Client: The site on this bacterial DUF952 domain-containing protein mixes greasy side chains, acidic ones and exposed backbone. How does a nanobody cover the grease without stranding the polar groups?

Target: MPADIRPDKTYVFHFCRQKDWENAIETGRYHGSELDQRDGFIHFSTAGQVRETAALHLEGIQDLVLLQIEADSLGDALKWEPSRGGILFPHLYGALHIDQVIAAYPLQLDEAGQHIFPDLGQ

Starting nanobody: QVQLVESGGGLVQAGGSLRLSCAASGSVSGIAIMGWYRQAPGKQRELVAAINRSGSTVYADSVKGRFTLSRDNAKNTVYLQMNSLKPEDTAVYYCNVQVRRFYWGQGTQVTVSS

This is the structural model for those sequences.
Amino acid sequence: MPADIRPDKTYVFHFCRQKDWENAIETGRYHGSELDQRDGFIHFSTAGQVRETAALHLEGIQDLVLLQIEADSLGDALKWEPSRGGILFPHLYGALHIDQVIAAYPLQLDEAGQHIFPDLGQ
Amino acid sequence: QVQLVESGGGLVQAGGSLRLSCAASGSVSGIAIMGWYRQAPGKQRELVAAINRSGSTVYADSVKGRFTLSRDNAKNTVYLQMNSLKPEDTAVYYCNVQVRRFYWGQGTQVTVSS
């Protein structure tokens, strides 16, 4: 294979409140939600997991921001562990540095109160 | 307050190129993320490309290999080089920057004729 062929990047996603993301930008680090801090790791989702996570746990929240991070940038602190339904979810053991975030998507609600997601086809 | 000045849109034939630029001014110390979104009629606004302070980028799958995003931190300006344009790239393109809050440009029409 030519040396210039590169594998596709793997992304993981985190839901946070807009004020928490704004504070993280100011301080340089995001330490997770109250739930994340209680559990001892920041909960992430794959692109395939985000809609169910929002529907089960975040329904109706209007100030939600979806953060996109390259999984490789998190190194060994990112663990893939069984959670809902016995399925593996990405968990970050440590703080998230704002320069690890590549995109931040403010999420709107549709007429049915469900969050509208960007195309996350990665 | 942050002001965004967008330029570079317009009409182009399929296969052509355009370069969009967006200059941010005002309270712009430490812009975290800059990028472009687009919205075609009847569709949701979608991310085209974003770049963080370290220069790491993400692109929508539909534009990978054709579009290049770059950032000039000294001028607080982001550039989107759009090559090999297709009619399906027709949309209003919105600049987006994040200092503390999200800031959006007014939008720049890009039309690609067959």
């Amino acid at each position: 294979m030519p040396a210039d062929i590169r594998p596709d990047k793997t992304y993981v996603f985190h839901f946070c409140r807009q004020k928490d993301w704004e504070n993280a930008i100011e301080t340089g680090r995001y330490h997770g939600s109250e739930l994340d801090q209680r559990d001892g790791f920041i909960h992430f989702s794959t692109a395939g997991q985000v809609r169910e996570t929002a529907a089960l746990h975040l329904e109706g929240i209007q100030d939600l921001v979806l953060l996109q991070i390259e999984a490789d940038s998190l190194g060994d602190a990112l663990k893939w562990e069984p959670s809902r339904g016995g399925i593996l979810f990405p968990h970050l053991y440590g703080a998230l540095h704002i320069d690890q975030v590549i995109a931040a998507y403010p999420l709107q609600l549709d007429e049915a109160g469900q969050h509208i997601f960007p195309d996350l086809g990665q | 307050q942050v002001q965004l000045v967008e330029s570079g849109g317009g009409l182009v034939q399929a296969g052509g190129s355009l370069r969009l630029s967006c200059a941010a001014s005002g309270s712009v110390s430490g812009i975290a993320i800059m990028g472009w979104y687009r919205q075609a009629p009847g569709k949701q606004r979608e991310l085209v490309a974003a770049i963080n302070r370290s220069g790491s980028t993400v692109y929508a799958d539909s534009v990978k290999g054709r579009f290049t995003l770059s950032r000039d931190n000294a001028k607080n300006t982001v550039y989107l080089q759009m090559n090999s344009l297709k009619p399906e790239d027709t949309a209003v393109y919105y600049c987006n920057v994040q200092v503390r809050r999200f800031y959006w440009g007014q939008g720049t029409q890009v039309t690609v004729s067959s």

Consultant: Any polar group it buries needs a partner to replace water. These binders exist only on a computer, so their structures and binding effects are predicted, never measured. Numbering is sequential along each chain, with no antibody scheme. Mutated residues are always the binder's, and the residues they touch are the target's.

Client: In CDR3, Arg100 lies against Glu22 and forms a salt bridge with Glu26, while Phe102 rests on Val65, Ala104 and Pro106. With Arg100 to Phe and Phe102 to Asn, would the binder lose grip?

Consultant: Yes, its predicted grip loosens sharply, and no reliable pose emerges. Losing either the charge pair or the ring could be responsible.

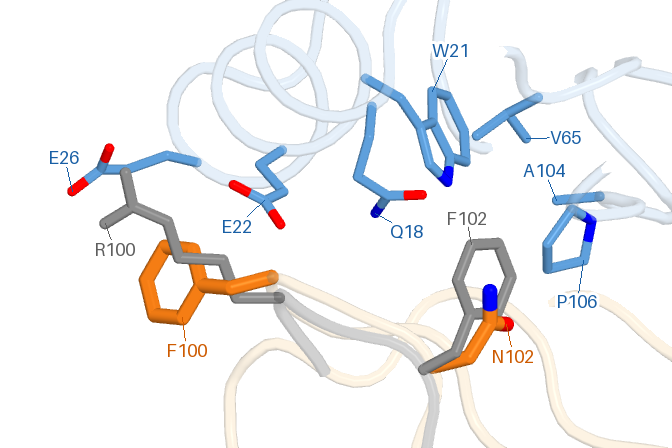
Arg100 to Phe and Phe102 to Asn near target Glu22, Glu26, Val65 and Pro106, with old side chains gray, new ones orange and target residues blue. Throughout, dashed lines are the polar contacts of just the one model drawn; the text counts only contacts that most of the models share.

Client: Thr57 in CDR2 grazes Lys9, Tyr11 and Ile102. Thr57 to Trp with Arg100 to Asn: good idea or bad?

Consultant: Good, as predicted affinity rises, making this the best design so far. Trp57 lies against Arg6 and Lys9, and its backbone hydrogen bonds to Lys9. Asn100 only brushes Glu22 and Ile25. The broad ring may suit those long side chains, but the mutations share the credit.

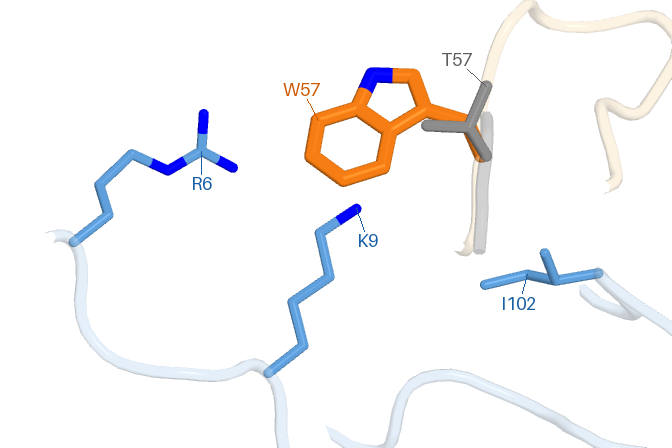
Thr57 to Trp beside target Arg6, Lys9 and Ile102.

Client: Gly30 in CDR1 has no stable contact, and Asn100 has little. What's the likely effect of Gly30 to Ser with Asn100 to Arg?

Consultant: Likely a large loss. No dependable pose remains to show which mutation matters.

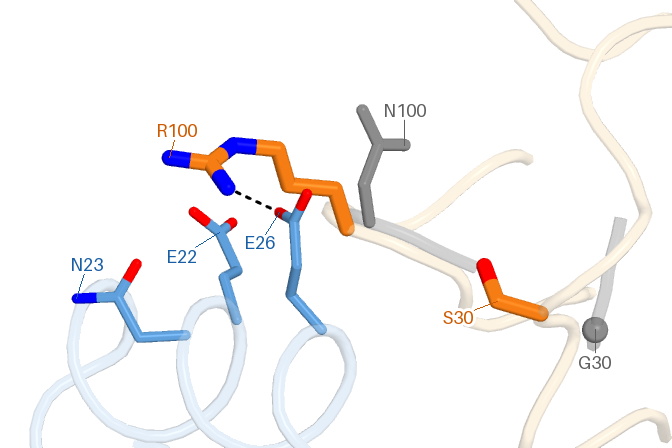
Gly30 to Ser and Asn100 to Arg near target Glu22, Asn23 and Glu26.

Client: Is Asn100 to Arg alone, replacing that light touch on Glu22 and Ile25, likely to be harmful?

Consultant: Yes, likely very harmful, again with no trustworthy pose. Ser30 isn't needed for the loss, and Trp57 without Asn100 is no improvement here.

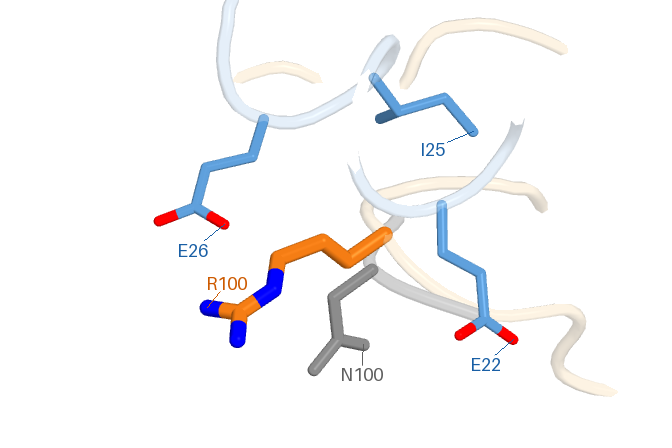
Asn100 to Arg near target Glu22, Ile25 and Glu26.

Client: Val99 in CDR3 just reaches Ile25. Would Val99 to Ala cost grip?

Consultant: No, the modelled grip tightens, and this becomes the best design so far. Ala99 itself makes little contact, but the binder's Asn100 now meets Glu26, and its Phe102 gains packing and a backbone hydrogen bond with Glu22. Trp57 loses its bond to Lys9. A smaller side chain may let the loop settle against the helix.

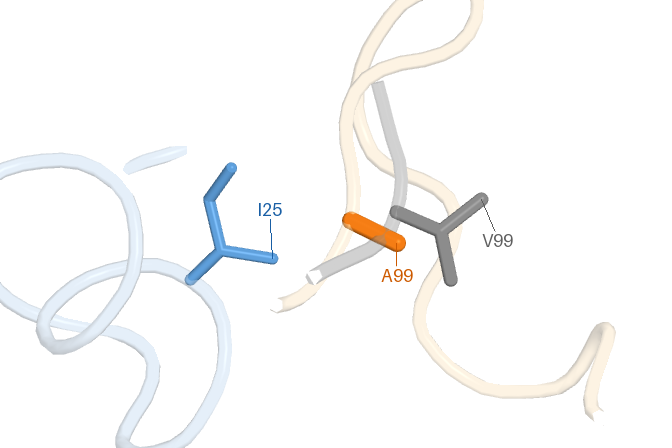
Val99 to Ala beside target Ile25.

Client: Gln98 in CDR3 hydrogen bonds to Trp21 and the Ala104 backbone. Is Gln98 to Val a good idea?

Consultant: Neither good nor bad. Predicted binding holds steady, so Gln98 stays. Valine packs against Trp21, perhaps making up for the lost bonds.

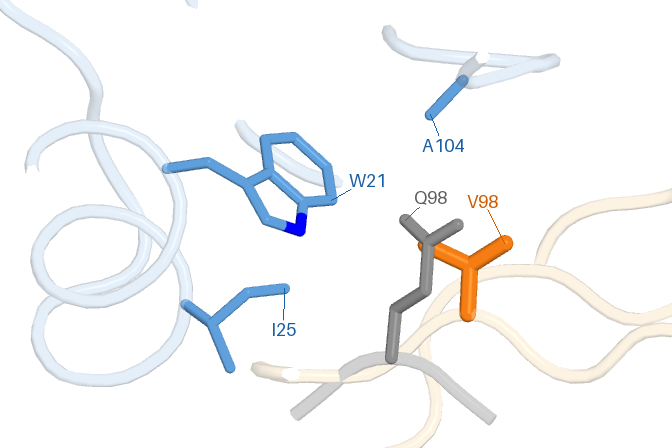
Gln98 to Val among target Trp21, Ile25 and Ala104.

Client: Ile33 in CDR1 sits on Val101 and Ala103, and Ser54 in CDR2 skims Asp99. What should I expect from Ile33 to Val with Ser54 to Gly?

Consultant: Likely a steep loss, with no convincing pose. Less hydrophobic cover or a floppier CDR2 could each explain it.

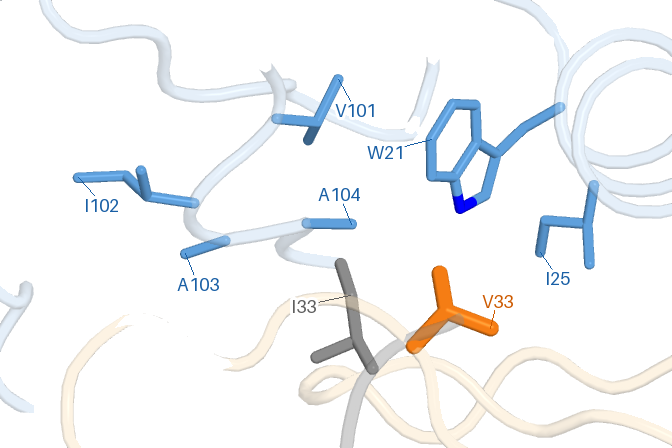
Ile33 to Val near target Val101, Ile102 and Ala103.

Client: Gly30 now grazes Ile25. Is Gly30 to His likely to hurt?

Consultant: No, it likely helps, giving a new best design so far. His30 only skims Ile25 and Glu26, and the binder's Tyr37 loses a hydrogen bond to the Ala104 backbone, so the contacts don't explain the gain.

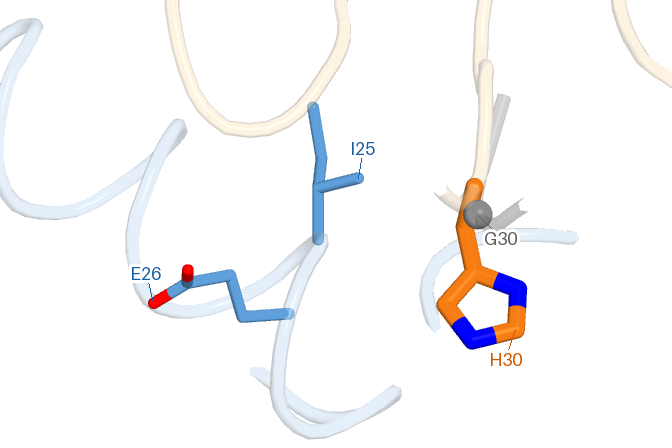
Gly30 to His beside target Ile25 and Glu26.

Client: Phe102 now nestles among Gln18, Trp21, Glu22, Val65 and Pro106. Would Phe102 to Tyr loosen the grip?

Consultant: Yes, greatly, in the prediction. Tyrosine hydrogen bonds to the Ala104 backbone but loses Glu22 and Val65, and the binder's Trp104 leaves Pro106. Accommodating the hydroxyl probably displaces the ring.

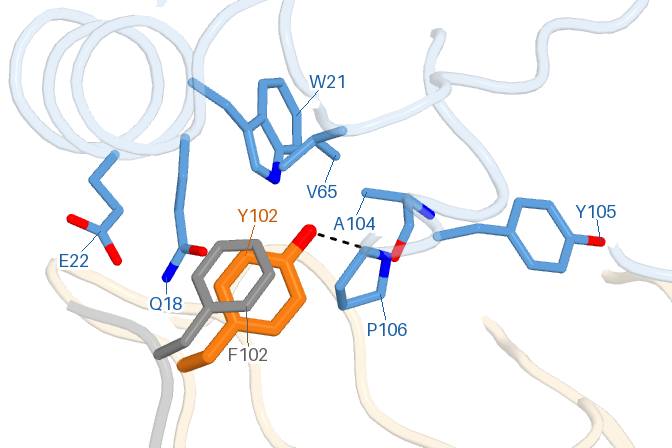
Phe102 to Tyr among target Trp21, Val65, Ala104 and Pro106.

Client: Asn100 now rests on Glu26. Is Asn100 to Arg a good or bad idea in this setting?

Consultant: Bad, as predicted binding drops. Arginine forms a salt bridge with Glu26, but the binder's Phe102 loses Val65 and its Trp104 loses Pro106. The charge pair seems to come at the expense of nearby packing.

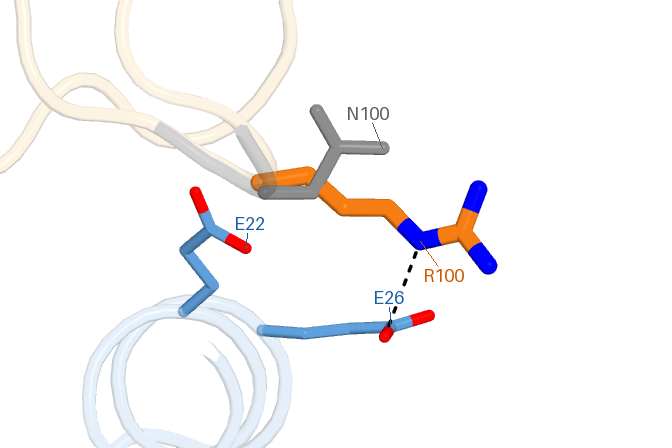
Asn100 to Arg near target Glu22 and Glu26.

Client: Ala32 in CDR1 sits against Ile25, and Asn100 against Glu26. What's the likely effect of Ala32 to Tyr with Asn100 to His?

Consultant: Likely a large loss, with no credible pose. Either added ring might crowd the helix.

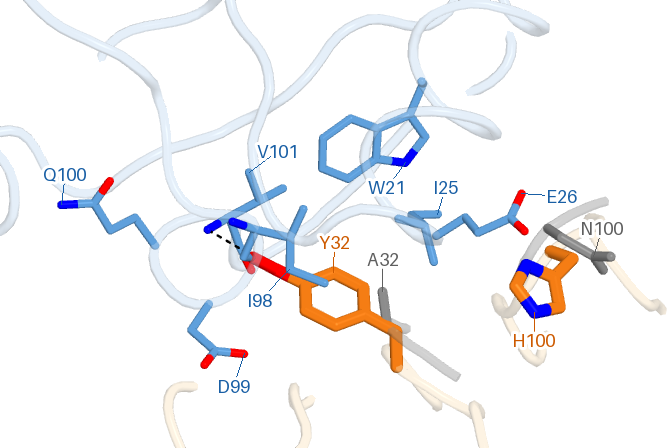
Ala32 to Tyr and Asn100 to His near target Trp21, Ile25 and Glu26.

Client: Is Phe102 to Asn, in that pocket by Trp21, Val65 and Pro106, likely to do harm?

Consultant: Yes, likely severe harm. The backbone bond to Glu22 survives, but all the ring's packing goes. A small polar amide appears unable to fill this largely greasy hollow.

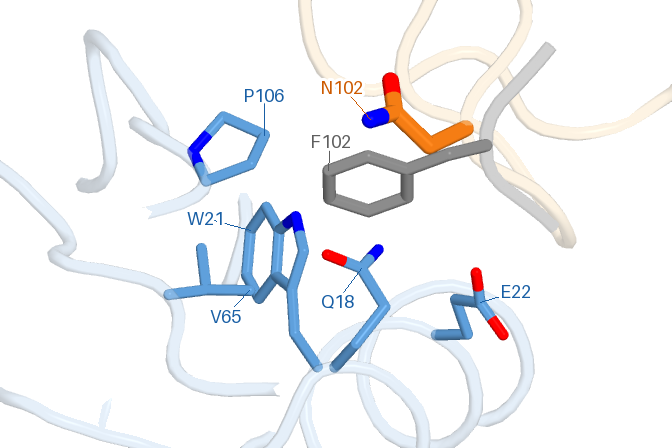
Phe102 to Asn among target Trp21, Glu22, Val65 and Pro106.

Client: Ala99 brushes Glu22 and Ile25, and Asn100 touches Glu26. Would a variant with Ala99 to Thr and Asn100 to Arg lose grip?

Consultant: Yes, its computed grip loosens markedly. Arg100 pairs with Glu26, Thr99 only grazes Ile25, and the binder's Trp104 leaves Pro106. The drop exceeds that for arginine alone, suggesting that threonine, branched like the original valine, fits poorly.

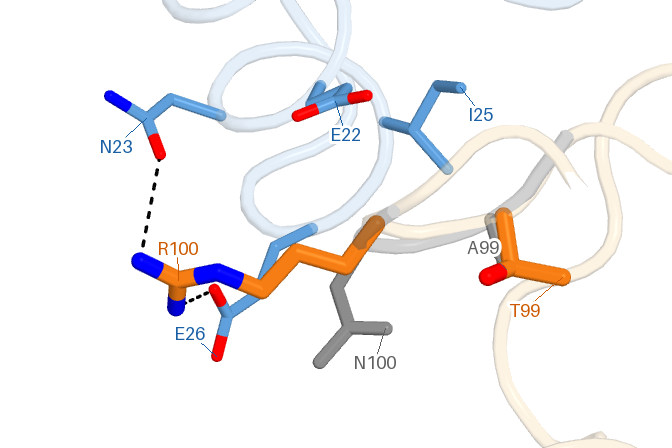
Ala99 to Thr and Asn100 to Arg near target Glu22, Ile25 and Glu26.

Client: Arg53 in CDR2 forms a salt bridge with Asp99, and Phe102 fills its pocket. Arg53 to Trp with Phe102 to Tyr: good idea or bad?

Consultant: Bad. Predicted binding plunges, and the pose is uncertain. Tyr102 is costly alone, so this says little about Trp53.

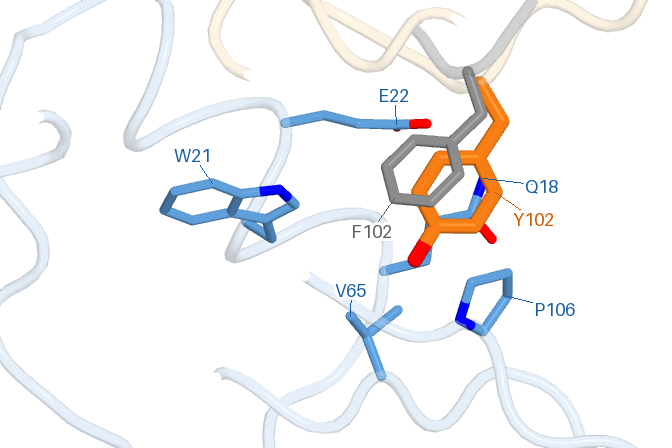
Phe102 to Tyr, laid onto the earlier design's pose, near target Trp21, Val65 and Pro106.

Client: Gln98 still bonds to Trp21 and Ala104, and Asn100 still meets Glu26. What's the likely effect of Gln98 to Val with Asn100 to Arg?

Consultant: Likely a gain, and this is now the best design so far. Val98 packs against Trp21. Arg100 lies along Glu22, Ile25 and Glu26, forms salt bridges with both glutamates, and hydrogen bonds through its backbone to Gln18. Arginine alone hurts this same design, and valine is neutral in an earlier one, so they seem to cooperate. Releasing glutamine's bonds may let the loop position arginine better.

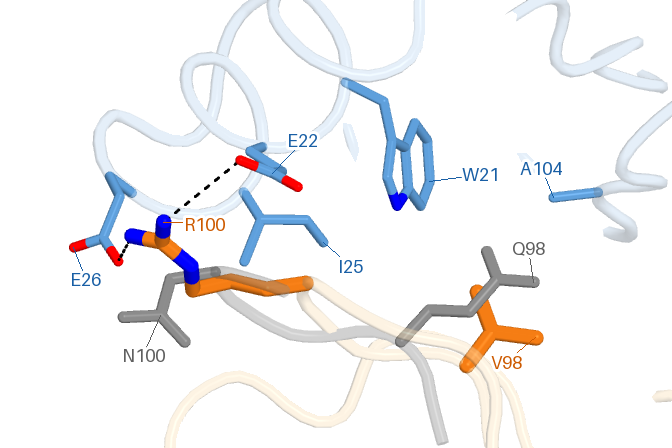
Gln98 to Val and Asn100 to Arg near target Trp21, Glu22, Ile25 and Glu26.

Client: In CDR2, Ala50 grazes Ile102, and Arg53 now hardly reaches Asp99. Are Ala50 to Ile and Arg53 to Ser together likely to be harmful?

Consultant: Yes, likely very harmful. Ile50 meets Ala103 and Ser53 hydrogen bonds to Asp99, but the binder's Ile33 loses Val101 and its Arg100 packs less on Glu22. Bulk at 50 may disturb the fit, though neither mutation is isolated.

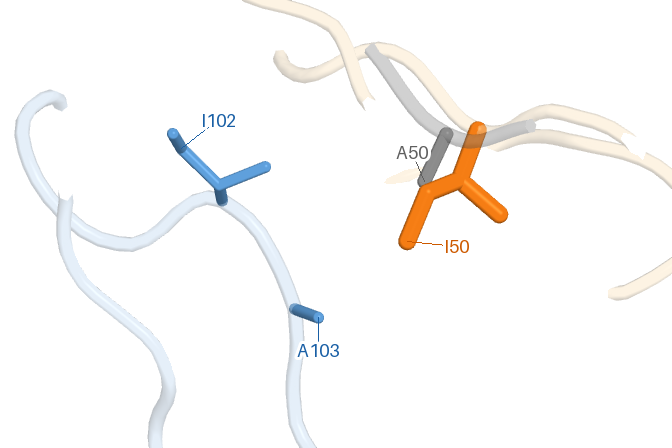
Ala50 to Ile beside target Ile102 and Ala103.

Client: Asn52 in CDR2 hydrogen bonds to the backbone of Asp99 and Val101. Would Asn52 to Asp cost grip?

Consultant: Yes, a great deal of predicted grip. Both bonds vanish, Asp52 rests on Ile102, and the pose shifts, breaking Arg100's salt bridge with Glu22. Aspartate cannot donate hydrogen bonds to backbone carbonyls and brings negative charge near the target's Asp99, which probably explains it.

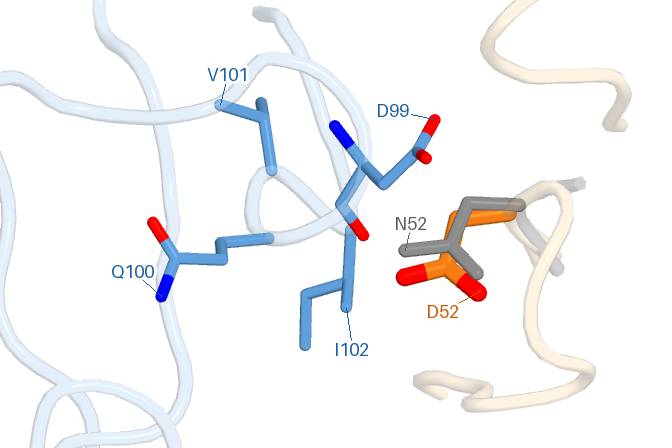
Asn52 to Asp near target Asp99, Val101 and Ile102.

Client: Given Arg53's faint contact with Asp99, is Arg53 to Tyr a good idea?

Consultant: It makes no real difference to predicted binding, so arginine stays. Tyr53 lies against Asp99, and the binder's His30 gains a hydrogen bond there. Positive charge at 53 seems dispensable in this design.

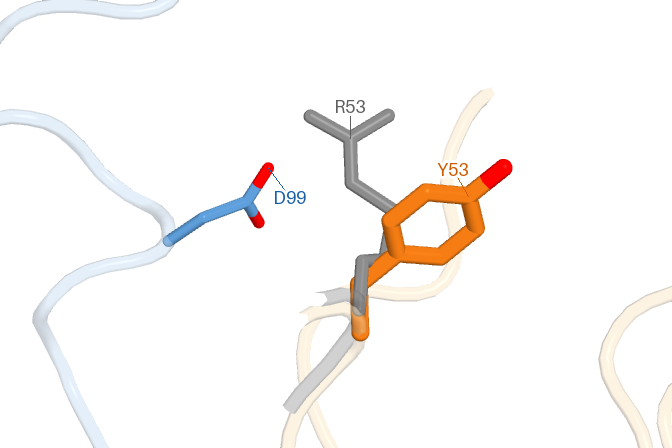
Arg53 to Tyr beside target Asp99.

Client: Val98 touches Trp21, and Arg100 bridges both glutamates. What's the likely effect of Val98 to Met with Arg100 to Lys?

Consultant: Likely a loss. Met98 packs on Ala104 instead of Trp21, and Lys100 keeps the salt bridge with Glu26 but not Glu22. Lysine's smaller charged tip may span less, though either mutation could be responsible.

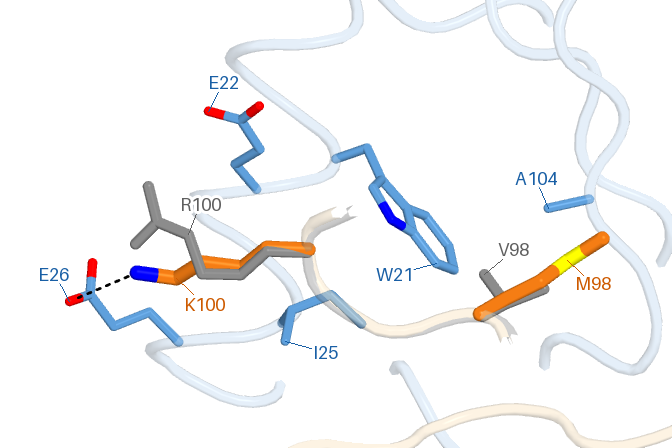
Val98 to Met and Arg100 to Lys near target Trp21, Glu22, Glu26 and Ala104.

Client: Which design is best overall?

Consultant: The one carrying Gly30 to His, Thr57 to Trp, Gln98 to Val and Val99 to Ala, with Arg100 restored. It is predicted to bind far better than the start, with a confidently modelled interface.

Final nanobody: QVQLVESGGGLVQAGGSLRLSCAASGSVSHIAIMGWYRQAPGKQRELVAAINRSGSWVYADSVKGRFTLSRDNAKNTVYLQMNSLKPEDTAVYYCNVVARRFYWGQGTQVTVSS

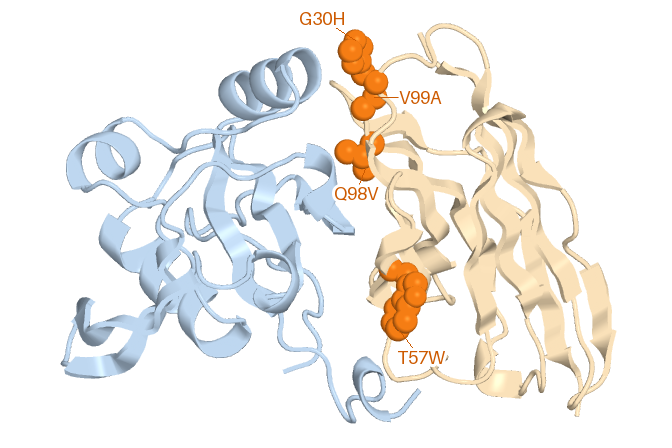
The whole final complex, with the target pale blue, the binder pale orange and side chains that differ from the start as orange spheres.

Client: So what does this target want?

Consultant: In the binder's CDR3, the predictions favor Phe102 against the target's Val65, Ala104 and Pro106, compact Val98 on Trp21, and a small Ala99. They favor Arg100 across Glu22 and Glu26 when Val98 accompanies it; beside Gln98, asparagine does better.

Elsewhere, the favored binder uses the amide of Asn52 to bond to the target's backbone at Asp99 and Val101. Hydrophobic Ile33 covers Val101 through Ala103, Val58 meets Tyr11 and Ile102, Trp57 lies on Lys9, and His30 touches Ile25.

The predictions argue against a hydroxyl or small amide at binder position 102, an acid at 52 and branching at 99. Bulk at 32 or 50 is suspect, though seen only in paired mutations. Avoid choosing a mutation for one new salt bridge or hydrogen bond without checking what packing its neighbors lose.